# A minibinder against a RidA family protein

The starting design is a 93-residue minibinder that lays its fourth strand and second helix against a RidA family protein. All structures here are computed, and every call on whether a mutation strengthens, weakens or maintains binding comes from computation rather than measurement.

Target sequence: MKVQITSDNAPAAIGPYSQAIDAGPLVFLSGQLPLDTAGRITGQDIESQTKQAFSNIAAILQTAGLDLGHVVKCQVFMTNLGDFGRMNAVYEATFKPFGTYPARTTVQAGALPKGALIEIDAIATKDRDGKK

Starting design: DDEDEEEEVVETEEIRLGEDEYAVLTLRTSDIEEDGEEKERYSLRVDVFHNGGKPVYRLTATTTDREEFLEALERVLEAIERRIERNRRHHHH

Modelled complex:
């Protein structure tokens, strides 16, 4: 059974997909582009776009009473892996307050929608132990 | 006319989540026809409101399977409980 999660504080789904699905023990989020709620790219550099992608993930998780500390896996798609160190600095700052870092895959994509530099999807767990 | 299709609201519950935040849980049923057979469709919706506005968060599920509907209801209630607990932590700071 799937429960659909929808937040107006993250970019709306503009196609045949959900922002996130509660599938039982896990929540699966769609890939988050660095868009504001009006669907516009936020910021021109990798740091700003990485922060916005995580802000969108956090807003979606908040709908189910979760936060970034519940994230157990991220997939990071970048158009230029030369930006990896700068992306990684934001990633570290984002998750450091929550303790254990999520598992991660990072790859270079040929292109991302709307000319984004980064897209991040996530899987979250509902376990309380994700709190720390 | 016969265009007065109405979803039957089985239950509506308002739940306070915090100082300026509340949720409305709505359970609905409707009769549908699928492949020449009458079926009941169950809908579950939670709208979360923040002060004086339209809902800002939604949890939704729709199914023709009653057991799936009960599972969805359980998960939605758990999400509500997590949100209440999170708001209590803010109150302690």
């Amino acid at each position: 059974m799937k429960v659909q999660i929808t937040s107006d504080n993250a970019p709306a789904a503009i196609g045949p997909y959900s922002q996130a699905i509660d599938a039982g023990p896990l929540v699966f989020l769609s890939g988050q582009l660095p868009l504001d709620t009006a669907g516009r790219i936020t910021g021109q550099d990798i740091e700003s776009q990485t922060k916005q992608a995580f802000s969108n993930i956090a807003a979606i998780l908040q709908t189910a009473g979760l936060d970034l500390g519940h994230v157990v896996k991220c997939q990071v798609f970048m158009t230029n892996l030369g930006d990896f160190g700068r992306m990684n600095a934001v990633y570290e700052a984002t998750f450091k307050p929550f303790g254990t870092y999520p598992a991660r895959t990072t790859v270079q994509a040929g292109a991302l929608p709307k000319g984004a530099l980064i897209e991040i999807d996530a899987i979250a767990t509902k376990d309380r132990d994700g709190k720390k | 006319d016969d265009e007065d299709e109405e979803e039957e609201v089985v239950e509506t519950e308002e739940i306070r989540l915090g100082e300026d935040e509340y949720a409305v849980l709505t359970l609905r049923t409707s009769d549908i026809e699928e492949d020449g057979e009458e079926k009941e469709r169950y809908s579950l919706r939670v709208d979360v409101f923040h002060n004086g506005g339209k809902p800002v968060y939604r949890l939704t599920a729709t199914t023709t399977d009653r057991e799936e509907f009960l599972e969805a209801l359980e998960r939605v209630l758990e999400a509500i409980e997590r949100r209440i607990e999170r708001n209590r932590r803010h109150h302690h700071h």

Binder strand 4 pairs with the target's N-terminal strand through backbone hydrogen bonds to Gln4, Thr6 and Asp8. Binder helix 2 runs alongside, from target Met1 and Val3 to the helix end and loop spanning target Gln62 to Leu66. Each round is compared with the baseline, the best design up to that point.

## Helix 2 and the paired strand

Round 1. Once p.Glu71Pro is in the sequence, predicted affinity is far lower. Binder Glu71, in helix 2, only grazes target Met1, yet the proline variant cannot be placed on the target with confidence. Proline lacks the amide hydrogen needed for helical hydrogen bonding, so it probably disrupts the helix that presents neighbouring interface residues.

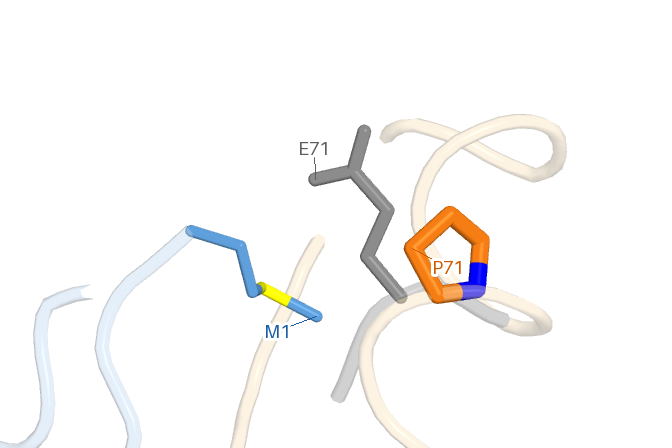
Close-up of p.Glu71Pro near target Met1, with the old side chain gray, the new one orange and target residues blue. Each close-up shows one of several predicted models, with close polar atoms joined by dashes; the description keeps to bonds found in a majority of the models.

Round 2. In a word, the prediction for p.Ala23Ser + p.Arg58Lys is neutral. Binder position 23, on strand 2, has no lasting target contact with either residue. On strand 4, Lys58 keeps arginine's backbone hydrogen bond and packing with target Thr6 but loses the salt bridge to Asp8, suggesting that this bridge is dispensable. The baseline stays.

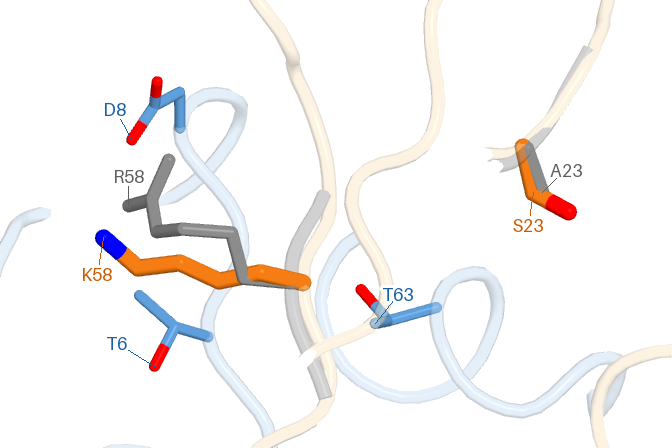
The p.Arg58Lys + p.Ala23Ser variant, with target Thr6, Asp8 and Thr63.

Round 3. Modelled engagement of the target intensifies with p.Arg86Met. Binder Arg86, late in helix 2, rests against target Gln62, while methionine also reaches Gly65 and Leu66. A flexible, uncharged side chain plausibly fits this small nonpolar patch better than a charged one. This variant becomes the baseline.

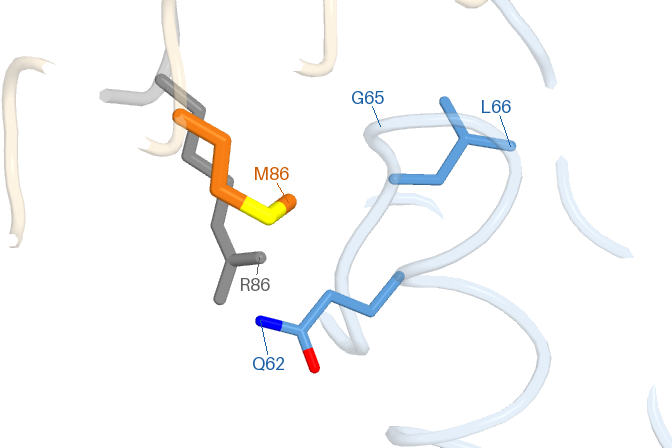
Close-up of p.Arg86Met with target Gln62, Gly65 and Leu66.

## The binder's sheet

Round 4. With p.Arg58Asn in place, affinity is predicted to fall. The backbone hydrogen bond to target Thr6 survives, but the side chain neither lies against Thr6 nor forms a salt bridge with Asp8. Since lysine is tolerated, the position may prefer a long, positive side chain, and asparagine is also a poorer strand former. Arg58 stays.

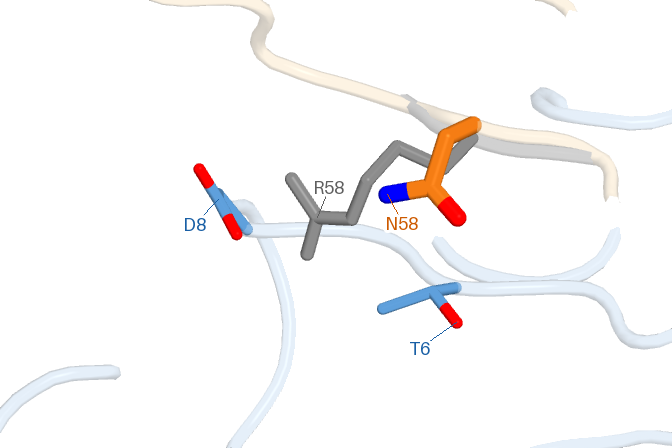
Close-up of p.Arg58Asn with target Thr6 and Asp8.

Round 5. The computed verdict on p.Glu40Ile is neutral. Neither glutamate nor isoleucine at this strand 3 position keeps in contact with the target. Elsewhere, binder Met86 slips off target Gln62 at no evident cost. The mutation is not kept.

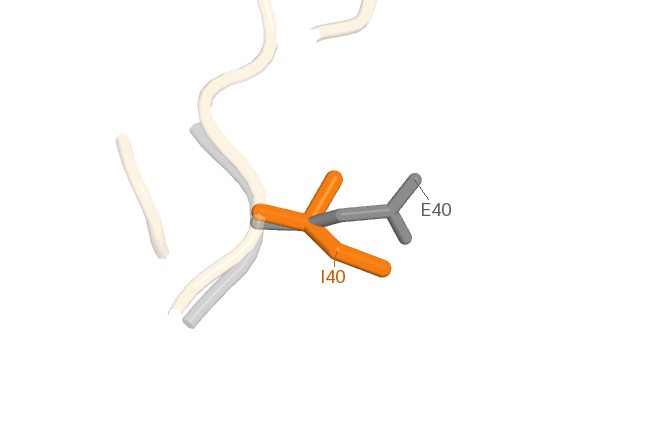
Close-up of p.Glu40Ile, with no target residue near enough to be drawn.

## Around target Met1 and Asp22

Round 6. Predicted engagement by the p.Arg58Lys + p.Arg75Gln variant persists about unchanged. Binder Lys58 retains only its backbone bond to target Thr6. In helix 2, Arg75 hydrogen-bonds to the target's Met1 backbone, forms a salt bridge with Asp22 and touches Gly24, but sits near the like-charged Lys126.

Gln75 keeps the Met1 bond, hydrogen-bonds to the backbone and side chain of Asp22, and nestles against Met1 and Val3 without the charge repulsion. Gains here might offset losses at position 58, but the effects are not separated. The baseline stands.

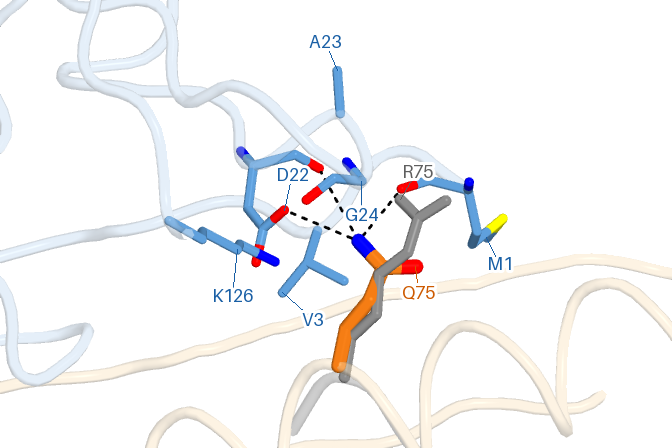
Close-up of p.Arg75Gln with target Met1, Val3, Asp22, Gly24 and Lys126.

Round 7. Once p.Thr62Glu + p.Arg75Gln is introduced, predicted affinity is higher. Binder position 62, on strand 4, only brushes target Met1 before and after. Gln75 again replaces the salt bridge with hydrogen bonds to target Asp22 and fits against Met1 and Val3, this time keeping Gly24 as well. A neutral amide may suit a site with both an acid and a lysine nearby, though neither mutation is tested alone. Both enter the baseline.

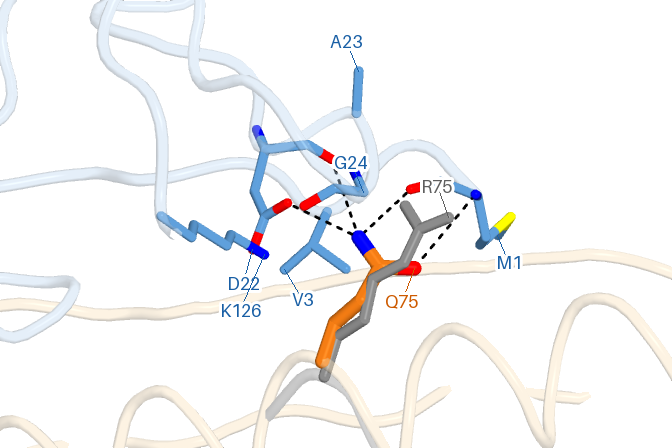
The p.Arg75Gln mutation among target Met1, Val3, Asp22, Gly24 and Lys126.

## Along helix 2

Round 8. Summed up in a word, p.Glu68Lys + p.Ala79Val is worse in the model. Binder position 68 still touches target Met1, and position 79 still touches Ala64. Around them, binder Arg82 exchanges its hydrogen bond to the target's Ala64 backbone for one to the Lys126 backbone, and Met86 loses Leu66.

Binder Glu78 gains a salt bridge with target Lys126 and binder Leu59 reaches target Val3, but these do not compensate. The bulkier, branched valine may shift the helix, although the charge reversal could also contribute. Neither mutation is kept.

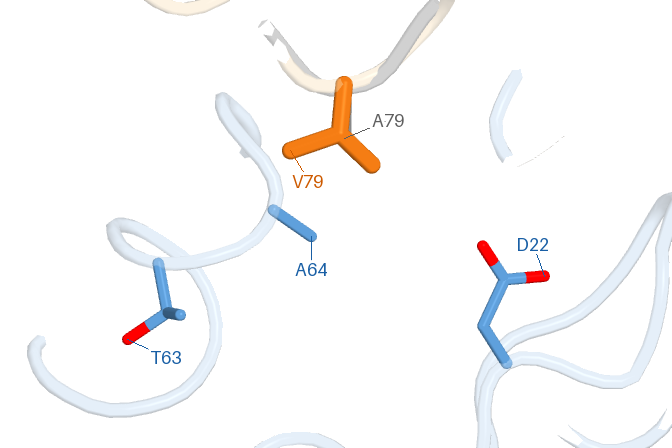
Close-up of p.Ala79Val with target Asp22, Thr63 and Ala64.

Round 9. Computed engagement wanes with p.Met86Pro. Methionine covers target Gln62, Gly65 and Leu66, whereas proline holds no steady contact and probably distorts the end of the helix. Binder Tyr57 gains a hydrogen bond to target Gln62 and binder Leu59 reaches target Val3, without making up the loss. Met86 stays.

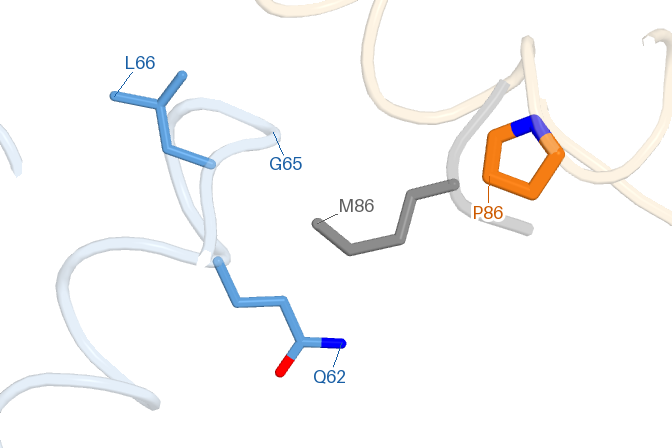
Close-up of p.Met86Pro with target Gln62, Gly65 and Leu66.

## Strand 4 and the start of helix 2

Round 10. With p.Tyr57Phe + p.Ala72Gly in the sequence, predicted affinity is about the same. On strand 4, phenylalanine lies against target Ser7 and Thr63 just as tyrosine does, so the hydroxyl appears unnecessary. In helix 2, Gly72 gives up alanine's packing on target Met1 and only skims Met1 and Val3. Binder Ala61 now meets Met1, perhaps compensating. The baseline is unchanged.

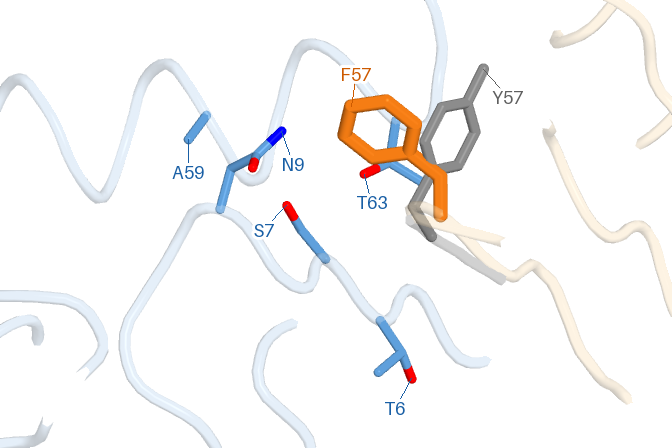
Close-up of p.Tyr57Phe with target Thr6, Ser7, Asn9, Ala59 and Thr63.

Round 11. The one-word prediction for p.Glu68Asp is neutral. The shorter acid keeps both the negative charge and the contact with target Met1, so side-chain length seems to matter little at this end of helix 2. Glu68 stays.

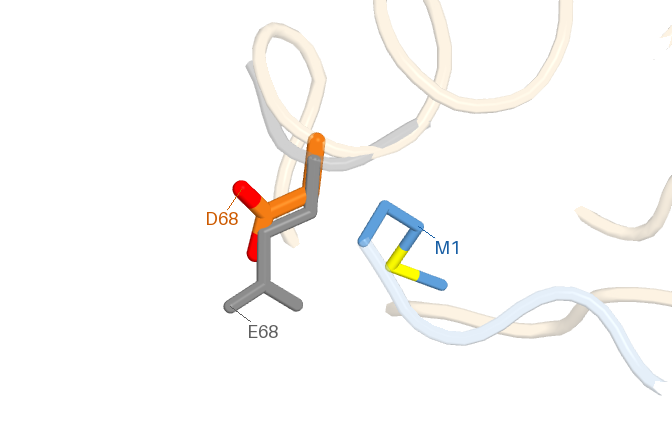
Close-up of p.Glu68Asp beside target Met1.

Round 12. Modelled engagement holds about steady with p.Val56Ala. This residue, at the start of binder strand 4, meets target Asp8 through a backbone hydrogen bond. Alanine makes the same bond, which likely explains why trimming the side chain has little effect. Val56 stays.

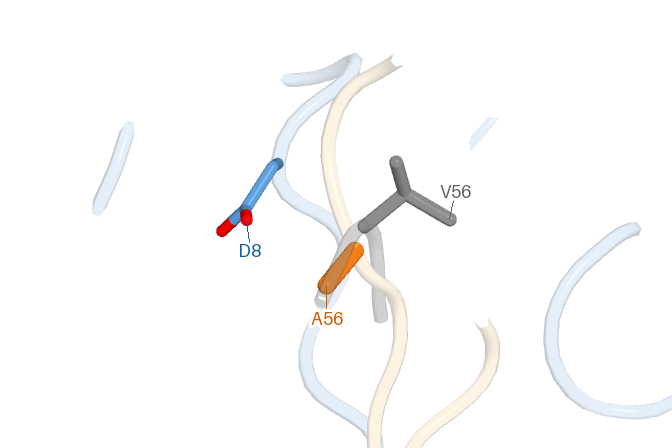
Close-up of p.Val56Ala beside target Asp8.

Round 13. Once p.Leu59Arg is present, expected affinity is far lower. Binder Leu59, midway along strand 4, packs against target Ile5 and Thr63, and with arginine the model finds no reliable binding arrangement. Forcing a long, charged group into this largely nonpolar spot probably disrupts the strand pairing. Leu59 stays.

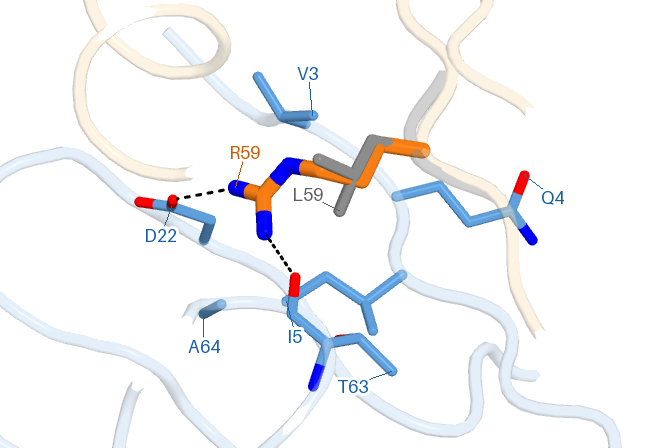
Close-up of p.Leu59Arg with target Val3, Gln4, Ile5, Asp22, Thr63 and Ala64.

## Target Asp22 and the Gly65 loop

Round 14. The computed verdict on p.Gln75Arg + p.Met86Leu is worse. Binder Arg75 keeps the hydrogen bonds to the target's Met1 and Asp22 backbones and restores the Asp22 salt bridge, but loses Val3 and again approaches the positive Lys126. Binder Leu86 only grazes target Gln62 and misses Gly65 and Leu66, suggesting that methionine's reach matters along with its hydrophobicity. Either mutation could account for the decline, and neither is kept.

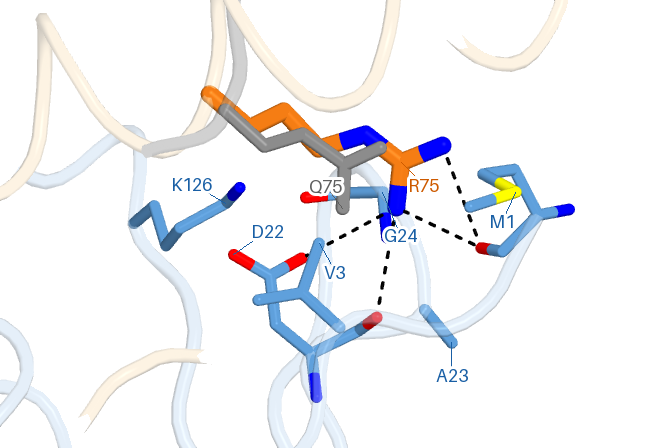
Close-up of p.Gln75Arg with target Met1, Val3, Asp22, Gly24 and Lys126.

## Around target Ser7, Asp8 and Thr63

Round 15. Predicted engagement by the p.Asp31Pro + p.Tyr57Ala variant intensifies. Binder position 31, on strand 2, has no lasting target contact before or after. Ala57 keeps tyrosine's contact with target Thr63 and gives up Ser7. The contacts do not explain the gain. A smaller side chain might let the strands settle together, or proline might stiffen the binder. Both mutations join the baseline.

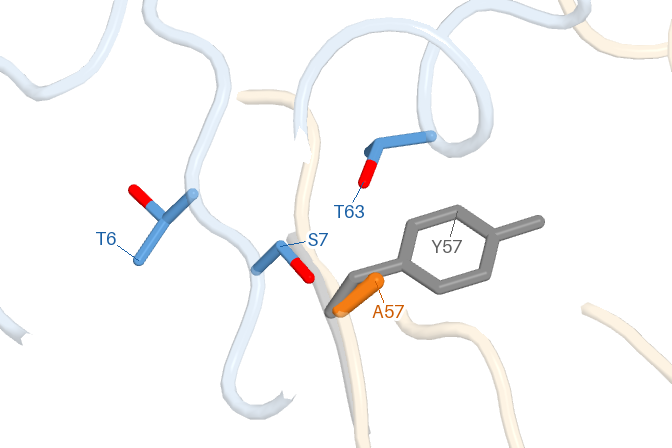
Close-up of p.Tyr57Ala with target Thr6, Ser7 and Thr63.

Round 16. With p.Ala57Tyr + p.Met86Tyr in place, predicted affinity is far lower. Binder Tyr57 regains target Ser7 alongside Thr63. Binder Tyr86 rests on target Gln62 and hydrogen-bonds to it, but abandons methionine's contacts with Gly65 and Leu66. Elsewhere, binder Gln75 picks up target Gly24, and binder Arg89 moves away from the like-charged target Lys131.

Earlier baselines accommodate Tyr57, so the rigid ring at position 86 is a plausible culprit, though the mutations are not separated. Both are dropped.

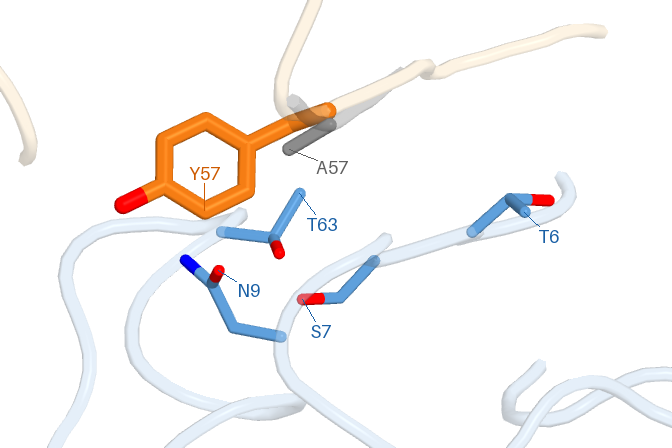
Close-up of p.Ala57Tyr with target Thr6, Ser7, Asn9 and Thr63.

Round 17. In a word, p.Pro55Val is predicted to be neutral. Either residue, in the binder loop before strand 4, makes only glancing contact with target Asp8. Binder Arg83 gains contact with target Thr63 and binder Arg89 moves away from target Lys131, with no clear net effect. Pro55 stays.

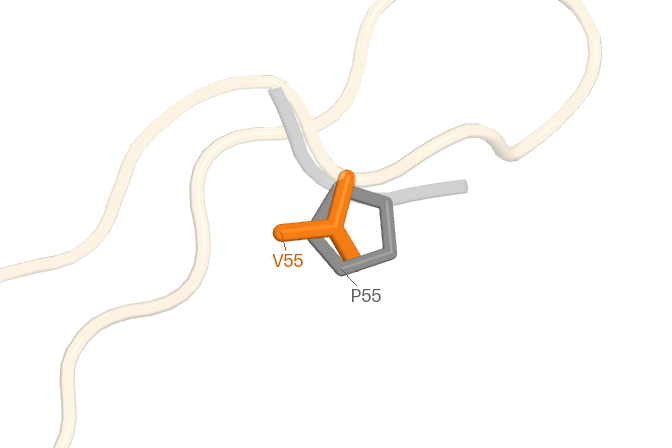
Close-up of p.Pro55Val, with no target residue near enough to be drawn.

## The resulting complex

The best design is the round 15 baseline, carrying p.Asp31Pro + p.Tyr57Ala + p.Thr62Glu + p.Arg75Gln + p.Arg86Met. It is predicted to bind far better than the starting design, with a confidently modelled interface.

Final design: DDEDEEEEVVETEEIRLGEDEYAVLTLRTSPIEEDGEEKERYSLRVDVFHNGGKPVARLTAETTDREEFLEALEQVLEAIERRIEMNRRHHHH

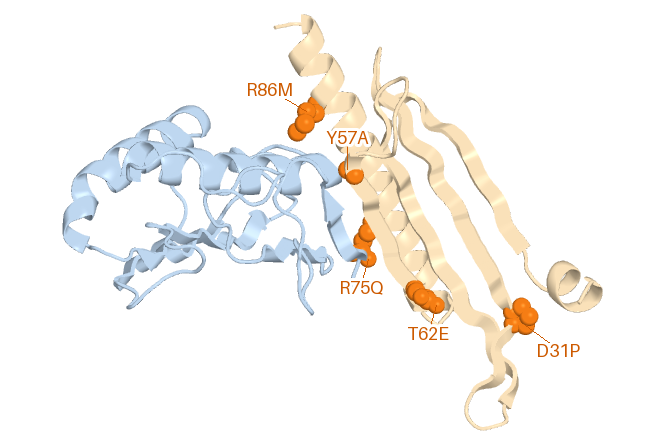
The whole final complex, with the target pale blue, the binder pale orange and side chains that differ from the start as orange spheres.

## What this target wants from a binder

The predictions favor a strand that pairs with target Gln4, Thr6 and Asp8, with nonpolar binder Leu59 against target Ile5 and Thr63. Binder position 58 suits a long, positive side chain, with arginine or lysine preferable to asparagine. Positions 56 and 57 do not appear to need bulk.

On the helix, they favor methionine at binder position 86, reaching target Gly65 and Leu66. Glutamine at 75 fits the site formed by target Met1, Val3 and Asp22, and alanine at 79 fits against target Ala64, though the evidence for both comes from paired mutations. Either acid serves at position 68.

The predictions argue against arginine at binder position 59 and proline at 71 or 86 in the helix. Less certainly, they disfavor leucine or tyrosine at 86, which miss the target's loop, and positive charge at 75, close to target Lys126.